An arginine, long, flexible and positively charged, stands on a helix of the target, an archaeal DUF4443 domain-containing protein. The surface around it includes a short strand and loops of mixed polar and nonpolar character.

Target sequence: MPKAKGPLPRFSEIHIQLTLDLISKHRRIGRQQLANKLGIGEGSVRTILDHLKERGLITSSRGGHALTEKGKSFLREPREFVSVDAGDLTVGKANVATVVRGAADRVKRGIEQRDEAIKVGANGATVLVFKGGRLRLPGGFAKIKKEVSETLIKALAPQEGDVVIIGAGKDLLTAEAGARAAARTLSRQA

The starting design is a helical minibinder of 63 residues: DVLRAYIYLQPNNKIEEGLAAYERVKAAYEAGKLSEETRREFEVMRDQLRELVEDAKRRLAAQ

A model of the two together, with the target as the first chain:
Amino acid sequence: MPKAKGPLPRFSEIHIQLTLDLISKHRRIGRQQLANKLGIGEGSVRTILDHLKERGLITSSRGGHALTEKGKSFLREPREFVSVDAGDLTVGKANVATVVRGAADRVKRGIEQRDEAIKVGANGATVLVFKGGRLRLPGGFAKIKKEVSETLIKALAPQEGDVVIIGAGKDLLTAEAGARAAARTLSRQA
Amino acid sequence: DVLRAYIYLQPNNKIEEGLAAYERVKAAYEAGKLSEETRREFEVMRDQLRELVEDAKRRLAAQ
């Protein structure tokens, strides 16, 4: 590492989101466990935790970390990219989801989206259409596990005709890059 | 196995596992051994799975 304690973080917004989520779910989660789940070093986890304390998003005690009310509000804010537990919907170690508004009619089989994700180094991308109040695979009725579907709907708040894209990668940054690349294929931006 | 085939045929690092899952569900379908729910899912997804299999074989051959 060229900087021992530089001001520049070696983590991104997606790491902050996941750290807060893990703290909210695991009252006594330690730095080693966070490092493992985030796919980063314990030094980077310490930097993240210090950053979160500075922002008033967490507090620390002898028994561990807890979200402040500001931290809970941060987790509730809508995000363009959200780390998710994708279950059977992907095979990547890290999974990041996003929504493309009103894109359902532009989705065919999802192969174009997968190809663009692979080009930027992701494992691939899974494409889901929100239709009839439910997340669905393109052109099919294969059931999606309820807990995964509920997690995606809660995190992304898709509306009728929206598309959910899950980028899968070896780490969070690669998964996010994949989701972003796949999402661009469905953009109407001129 | 239907969902597994669909998902595993998507990424570059699971092509062989995806092809194996597809062959398992297809064999079970042809043998009449699938549950009614899984049989219906396979029938709905069959055309998409065939496209993915062809694409996956092309990607594997290009490696």

All structures and binding outcomes here are predictions drawn from a modelled interface, and none is measured. Replacements are always in the binder, and each mutant is built from and compared with the best design so far.

Problem: Would Ile7Thr + Asp55Thr hurt the binder's grip on the target?

Solution: Yes, it is predicted to weaken binding. Helix 1 loses nonpolar bulk and helix 3 loses a negative charge. Neither the starting design nor this mutant is placed reliably on the target, so contacts cannot explain the decline.

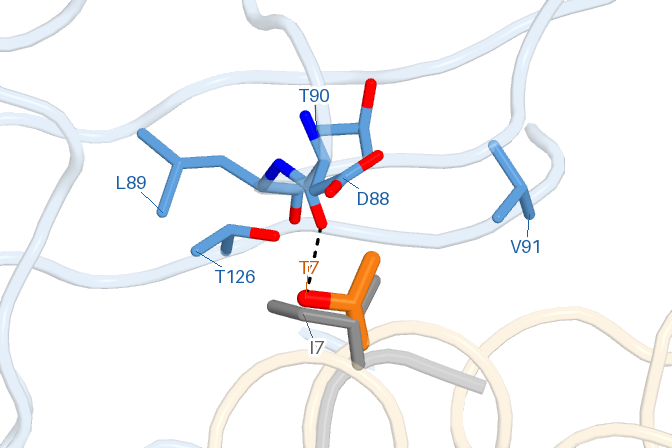
Ile7Thr near target Leu89, Thr90 and Val91, with the old side chain gray, the new one orange and target residues blue. Dashes in these pictures mark polar contacts in a single prediction; the discussion ignores those that don't recur across predictions.

Problem: How would you characterise the impact of Leu9Asp on the bound state?

Solution: The modelled bound state is destabilised. Aspartate is charged and suits a helix less well than leucine, which may unsettle helix 1, but there is no dependable pose to inspect.

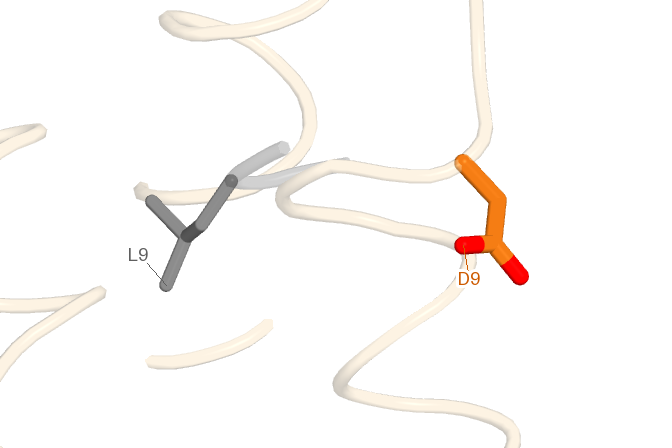
Leu9Asp, with the old binder laid onto the new pose and no target residue near enough to draw.

Problem: Will Met45Tyr + Glu51Asp let the binder engage the target more strongly?

Solution: No, it is expected to engage about as strongly. An aromatic ring and a shorter acid on helix 3 leave the docking uncertain, and the starting design is kept.

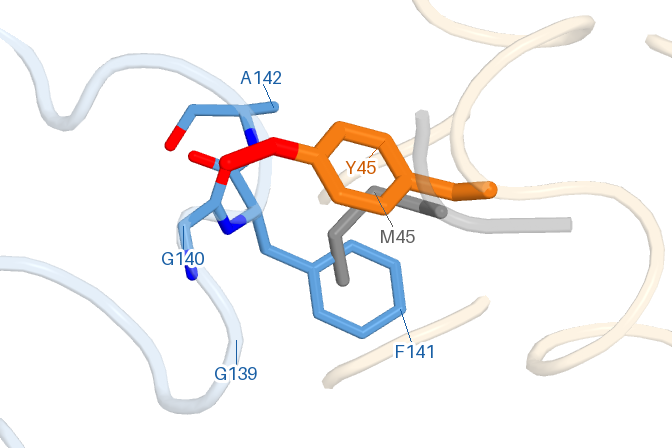
Met45Tyr beside the target stretch from Gly139 to Ala142.

Problem: What is the effect of Asn13Leu + Glu51Arg on affinity for the target?

Solution: Predicted affinity decreases. A loop amide becomes nonpolar and a charge on helix 3 is reversed. With no trustworthy interface, the cause stays open.

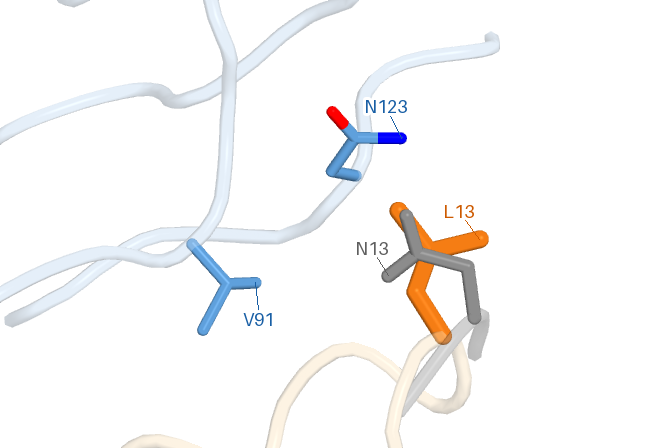
Asn13Leu with target Val91 and Asn123.

Problem: Is Glu51Gln + Asp55Trp worth making?

Solution: Probably not; binding is predicted to fall. Helix 3 trades two acids for an amide and a bulky ring system. Losing negative charge may matter, though the binder's position is too uncertain to tell.

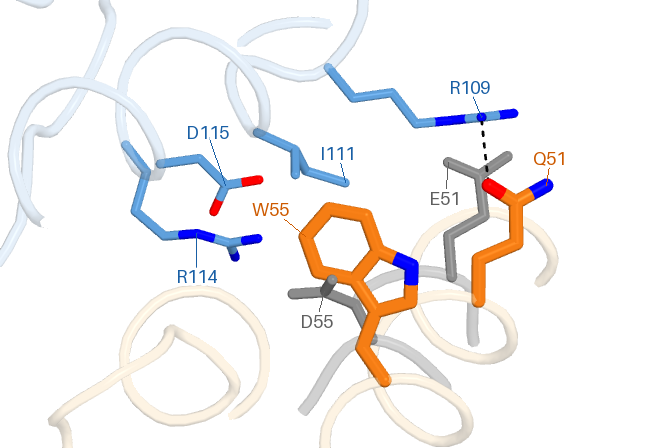
Glu51Gln + Asp55Trp with target Arg109, Ile111, Arg114 and Asp115.

Problem: Which binds more strongly, Asn13Tyr + Asp55Glu or the best design so far?

Solution: The best design so far is predicted to bind more strongly. The mutant enlarges a loop residue and lengthens an acid on helix 3 without altering charge. No reliable contacts account for the loss.

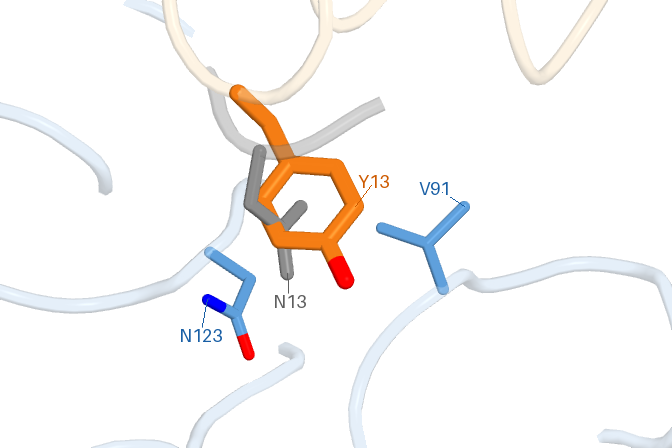
Asn13Tyr with target Val91 and Asn123.

Problem: Would Glu51Gln alone loosen the binder's grip?

Solution: Yes, weaker binding is expected. Glutamine keeps roughly the shape of glutamate and drops its charge, which suggests that an acid is useful here on helix 3, although the docking remains unresolved.

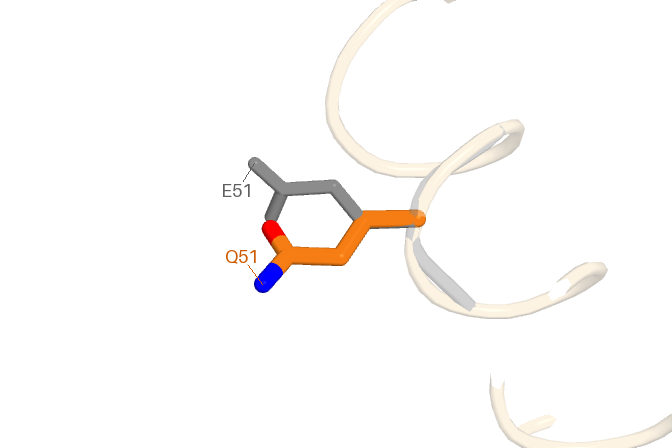
Glu51Gln, with the old binder overlaid on the new pose and no target residue within drawing range.

Problem: What impact does Ile7Leu + Glu37Ala have on the bound state?

Solution: The computed bound state is destabilised. A nonpolar side chain on helix 1 moves its branch point, and helix 3 loses an acid. The pose is too doubtful to supply a reason.

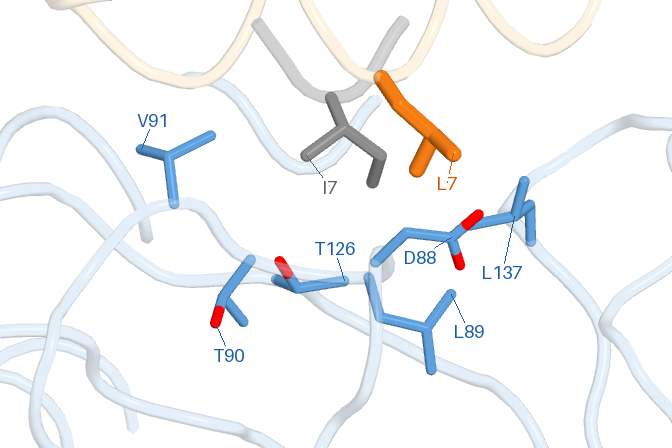
Ile7Leu near target Leu89, Thr90, Val91 and Leu137.

Problem: Will Glu37Arg + Asp55His make the binder engage more strongly?

Solution: No, less strongly, according to the prediction. Both replacements shift helix 3 toward positive charge, but no settled interface shows whether that is the cause. The starting design remains the best design so far.

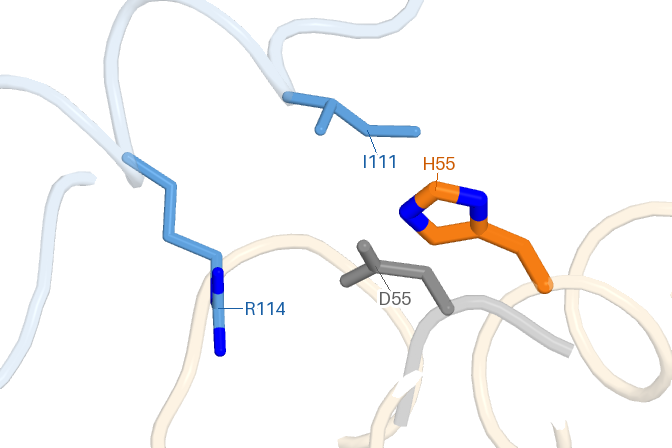
Asp55His with target Ile111 and Arg114.

Problem: How does Gln10Gly affect the binder's affinity?

Solution: Predicted affinity increases. The binder now takes a credible pose, in which the backbone of its Gly10 hydrogen-bonds to target Arg114. Glycine has no side chain and allows unusual backbone angles, so it may help the end of helix 1 turn into the loop close to that arginine. Gln10Gly is carried forward.

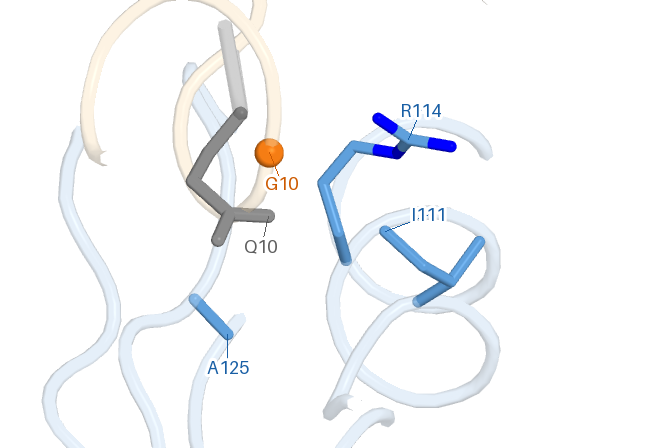
Gln10Gly with target Ile111, Arg114 and Ala125.

Problem: Is Gly10Lys a worthwhile replacement?

Solution: Probably not; binding is predicted to fall sharply. The defined pose disappears, and with it the hydrogen bond to target Arg114. Charge repulsion may contribute, but neutral glutamine also fares worse than glycine, which points to limited room or a need for backbone freedom. The binder keeps Gly10.

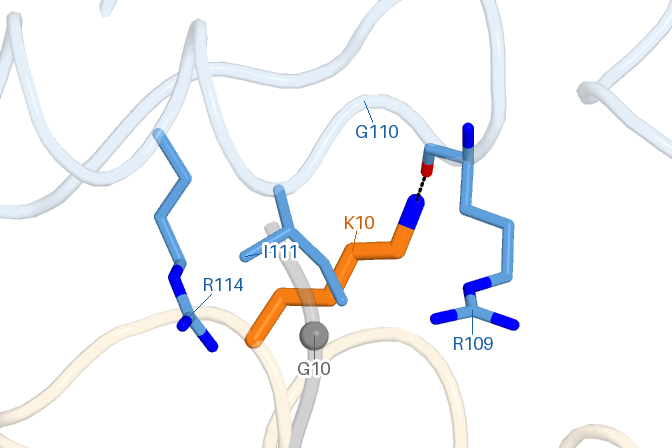
Gly10Lys with target Arg109, Gly110, Ile111 and Arg114.

Problem: How does Pro11Ala + Glu41Gln rank against the best design so far?

Solution: The mutant appears far stronger in the prediction. Like the proline before it, binder Ala11 forms a backbone-to-backbone hydrogen bond with target Ala125 and rests against target Thr126. On helix 3, Glu41 only grazes target Ala142, and Gln41 has no lasting contact.

The larger differences lie nearby. Binder Asn12 and Asn13 both come to lie against target Asn123, while binder Gly10 gives up its bond to target Arg114 and binder Asn12 leaves target Thr90 and Thr126. Removing the rigid proline ring may let the loop settle along the target strand, but neither replacement is tested alone. Both are carried forward.

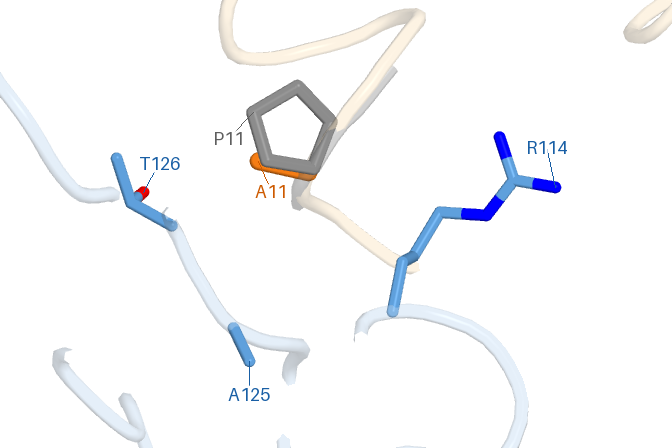
Pro11Ala with target Arg114, Ala125 and Thr126.

Problem: Would Gln48Arg hurt the binder's hold on the target?

Solution: Yes, it is predicted to weaken binding greatly. On helix 3, Gln48 leans on target Arg109 and hydrogen-bonds to the backbone of target Pro138. Arginine keeps that bond but brings a like charge close to target Arg109. Binder Asn13 also loses its packing against target Asn123. Either change might outweigh the new contacts from binder Asn12 to target Thr126 and binder Leu52 to target Ile111. The mutant is set aside.

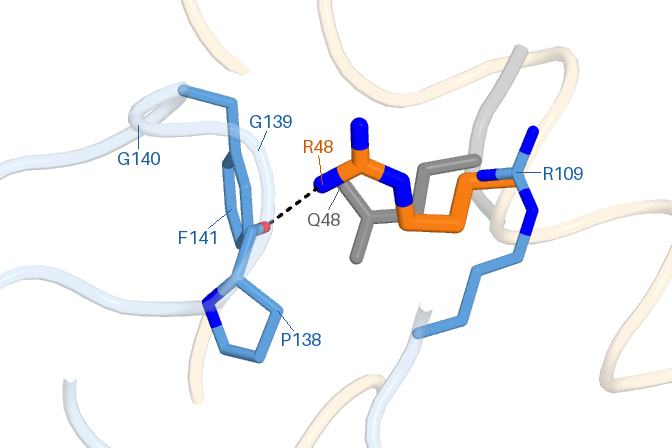
Gln48Arg with target Arg109, Pro138 and Phe141.

Problem: How would you describe the effect of Ile7Val + Asn13Glu on the bound state?

Solution: The modelled bound state is strongly destabilised. Valine, like isoleucine, touches target Leu89 and Thr90. Binder Asn13, however, lies against target Ile118 and Asn123 and pairs backbones with the latter, whereas Glu13 meets only target Val91. Binder Ala11 also shifts to that valine from target Ala125 and Thr126, and the backbone bond to target Arg114 passes from binder Leu9 to Gly10. The loop seems to slip off the strand, though neither replacement can be blamed alone. Neither is kept.

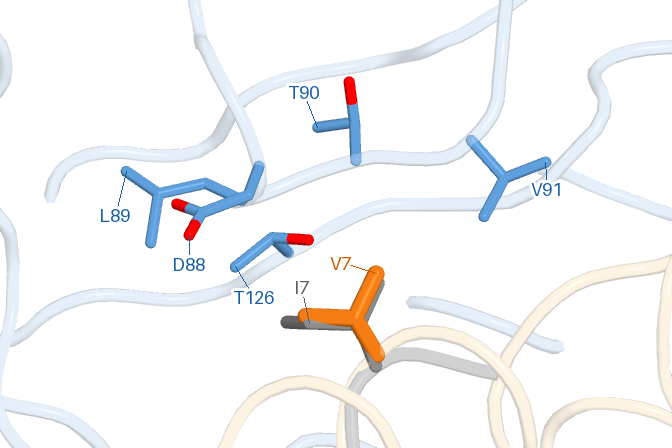
Ile7Val near target Leu89, Thr90 and Val91.

Problem: Will Ala11Gln + Leu52Val let the binder engage more tightly?

Solution: No, it is expected to engage much less tightly. Binder Gln11 touches target Val91 in place of alanine's backbone bond to target Ala125 and packing against target Thr126. Binder Asn12 loses its hold on target Val91 and takes over target Ile118 from binder Asn13. On helix 3, Val52 meets target Ile111 more fully than leucine does, yet the pair fails to pay off. Glutamine may be too long for a spot that accepts alanine or proline. Both replacements are dropped.

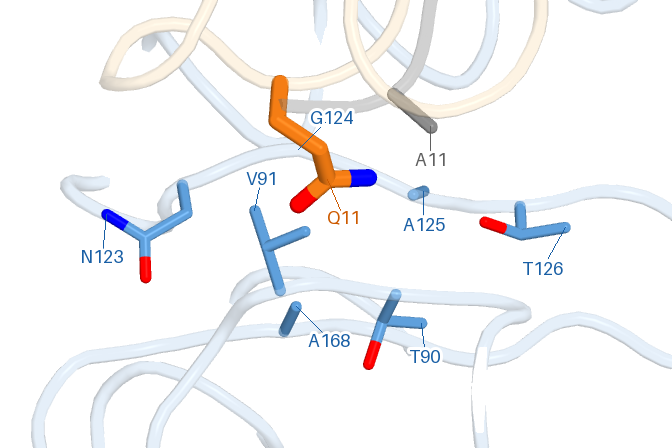
Ala11Gln near target Val91, Ala125 and Thr126, with the old binder laid onto the new pose.

Problem: What does Asn12Gln + Glu54Ala do to affinity?

Solution: Computed affinity decreases. Binder position 54 makes no persistent contact in either form. The longer Gln12 keeps asparagine's hydrogen bond to the backbone of target Val91 and adds contacts with target Thr90, Gly124 and Thr126. However, neither it nor binder Asn13 still packs against target Asn123, and binder Ile7 leaves target Thr90. The extra reach may cost its neighbours their fit, and the mutant is not kept.

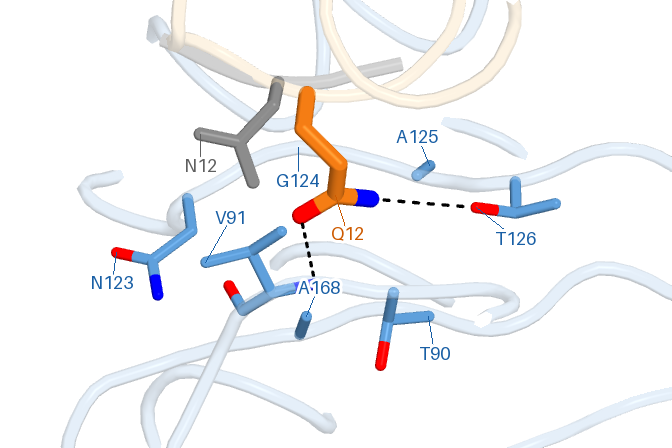
Asn12Gln with target Thr90, Val91 and the strand from Asn123 to Thr126.

Problem: Is Asn12Ser + Gln48Arg worth making?

Solution: Probably, yes. A gain in binding is predicted. Binder Ser12 still touches target Val91 but gives up asparagine's hydrogen bond there and its contact with target Asn123. Binder Arg48 lies against target Arg109 despite their like charges, without glutamine's bond to target Pro138. Binder Arg4 gains packing against target Asp88.

Gln48Arg alone does much worse on the same background, so serine makes the difference when Arg48 is present. Its small size may let binder Asn13 stay against target Asn123, though the contacts do not fully explain the gain and serine is untested alone. Both replacements are carried forward.

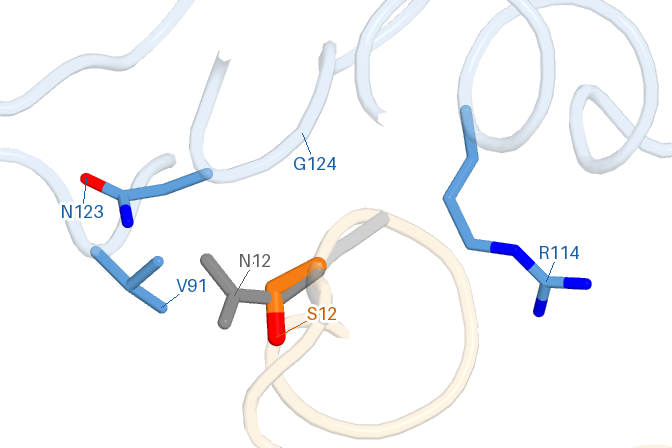
Asn12Ser with target Val91, Arg114, Asn123 and Gly124.

Problem: Which holds the target more strongly, Leu9Ala + Asp55Asn or the best design so far?

Solution: The best design so far, by a wide predicted margin. In it, target Arg114 forms a hydrogen bond with the backbone of binder Leu9 and a salt bridge with binder Asp55. The mutant can no longer be placed reliably. Neutral asparagine cannot form the salt bridge, and alanine may support helix 1 less well, but their shares of the loss cannot be separated. Neither is kept.

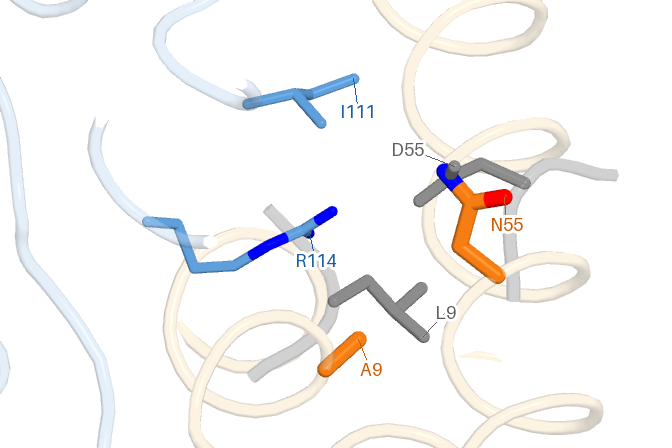
Leu9Ala + Asp55Asn with target Ile111 and Arg114.

The best design overall carries Gln10Gly + Pro11Ala + Asn12Ser + Glu41Gln + Gln48Arg. It has a confidently modelled interface and is predicted to bind far better than the start.

Final sequence: DVLRAYIYLGASNKIEEGLAAYERVKAAYEAGKLSEETRRQFEVMRDRLRELVEDAKRRLAAQ

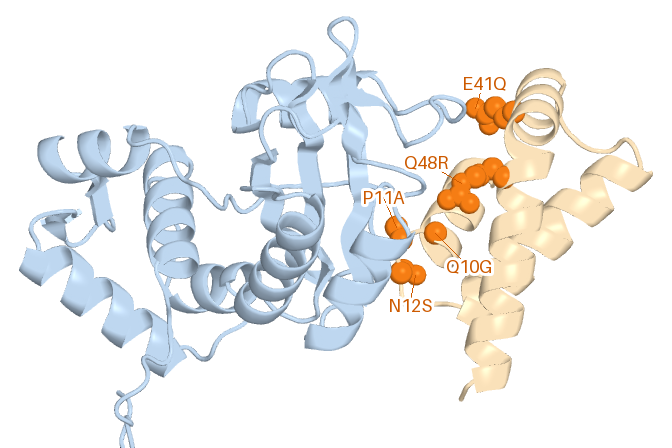
The whole final complex, with the target pale blue, the binder pale orange and side chains that differ from the start as orange spheres.

Against this target, the predictions favor a binder loop that lays its backbone along the target strand, with binder Ala11 bonded to target Ala125 and binder Asn13 to target Asn123. Small residues suit this stretch: glycine at 10, alanine at 11, serine at 12 when paired with Arg48, and asparagine at 13. On helix 1, they favor Ile7 against target Leu89 and Thr90, accompanied by Tyr6 on target Leu137, Tyr8 on target Val91, and Arg4 bonding to the backbone of target Asp88 and Thr90.

On helix 3, the predictions favor acids facing the target's arginines, with binder Glu51 at target Arg109 and binder Asp55 at target Arg114, which also holds the backbone of binder Leu9. The binder's nonpolar Val44 and Met45 cover target Phe141. The predictions argue against long side chains at binder positions 10 to 13, Arg48 without Ser12, and replacing Ile7, Leu9 or Asp55 or removing the charge at 51, although many of these cautions rest on paired replacements.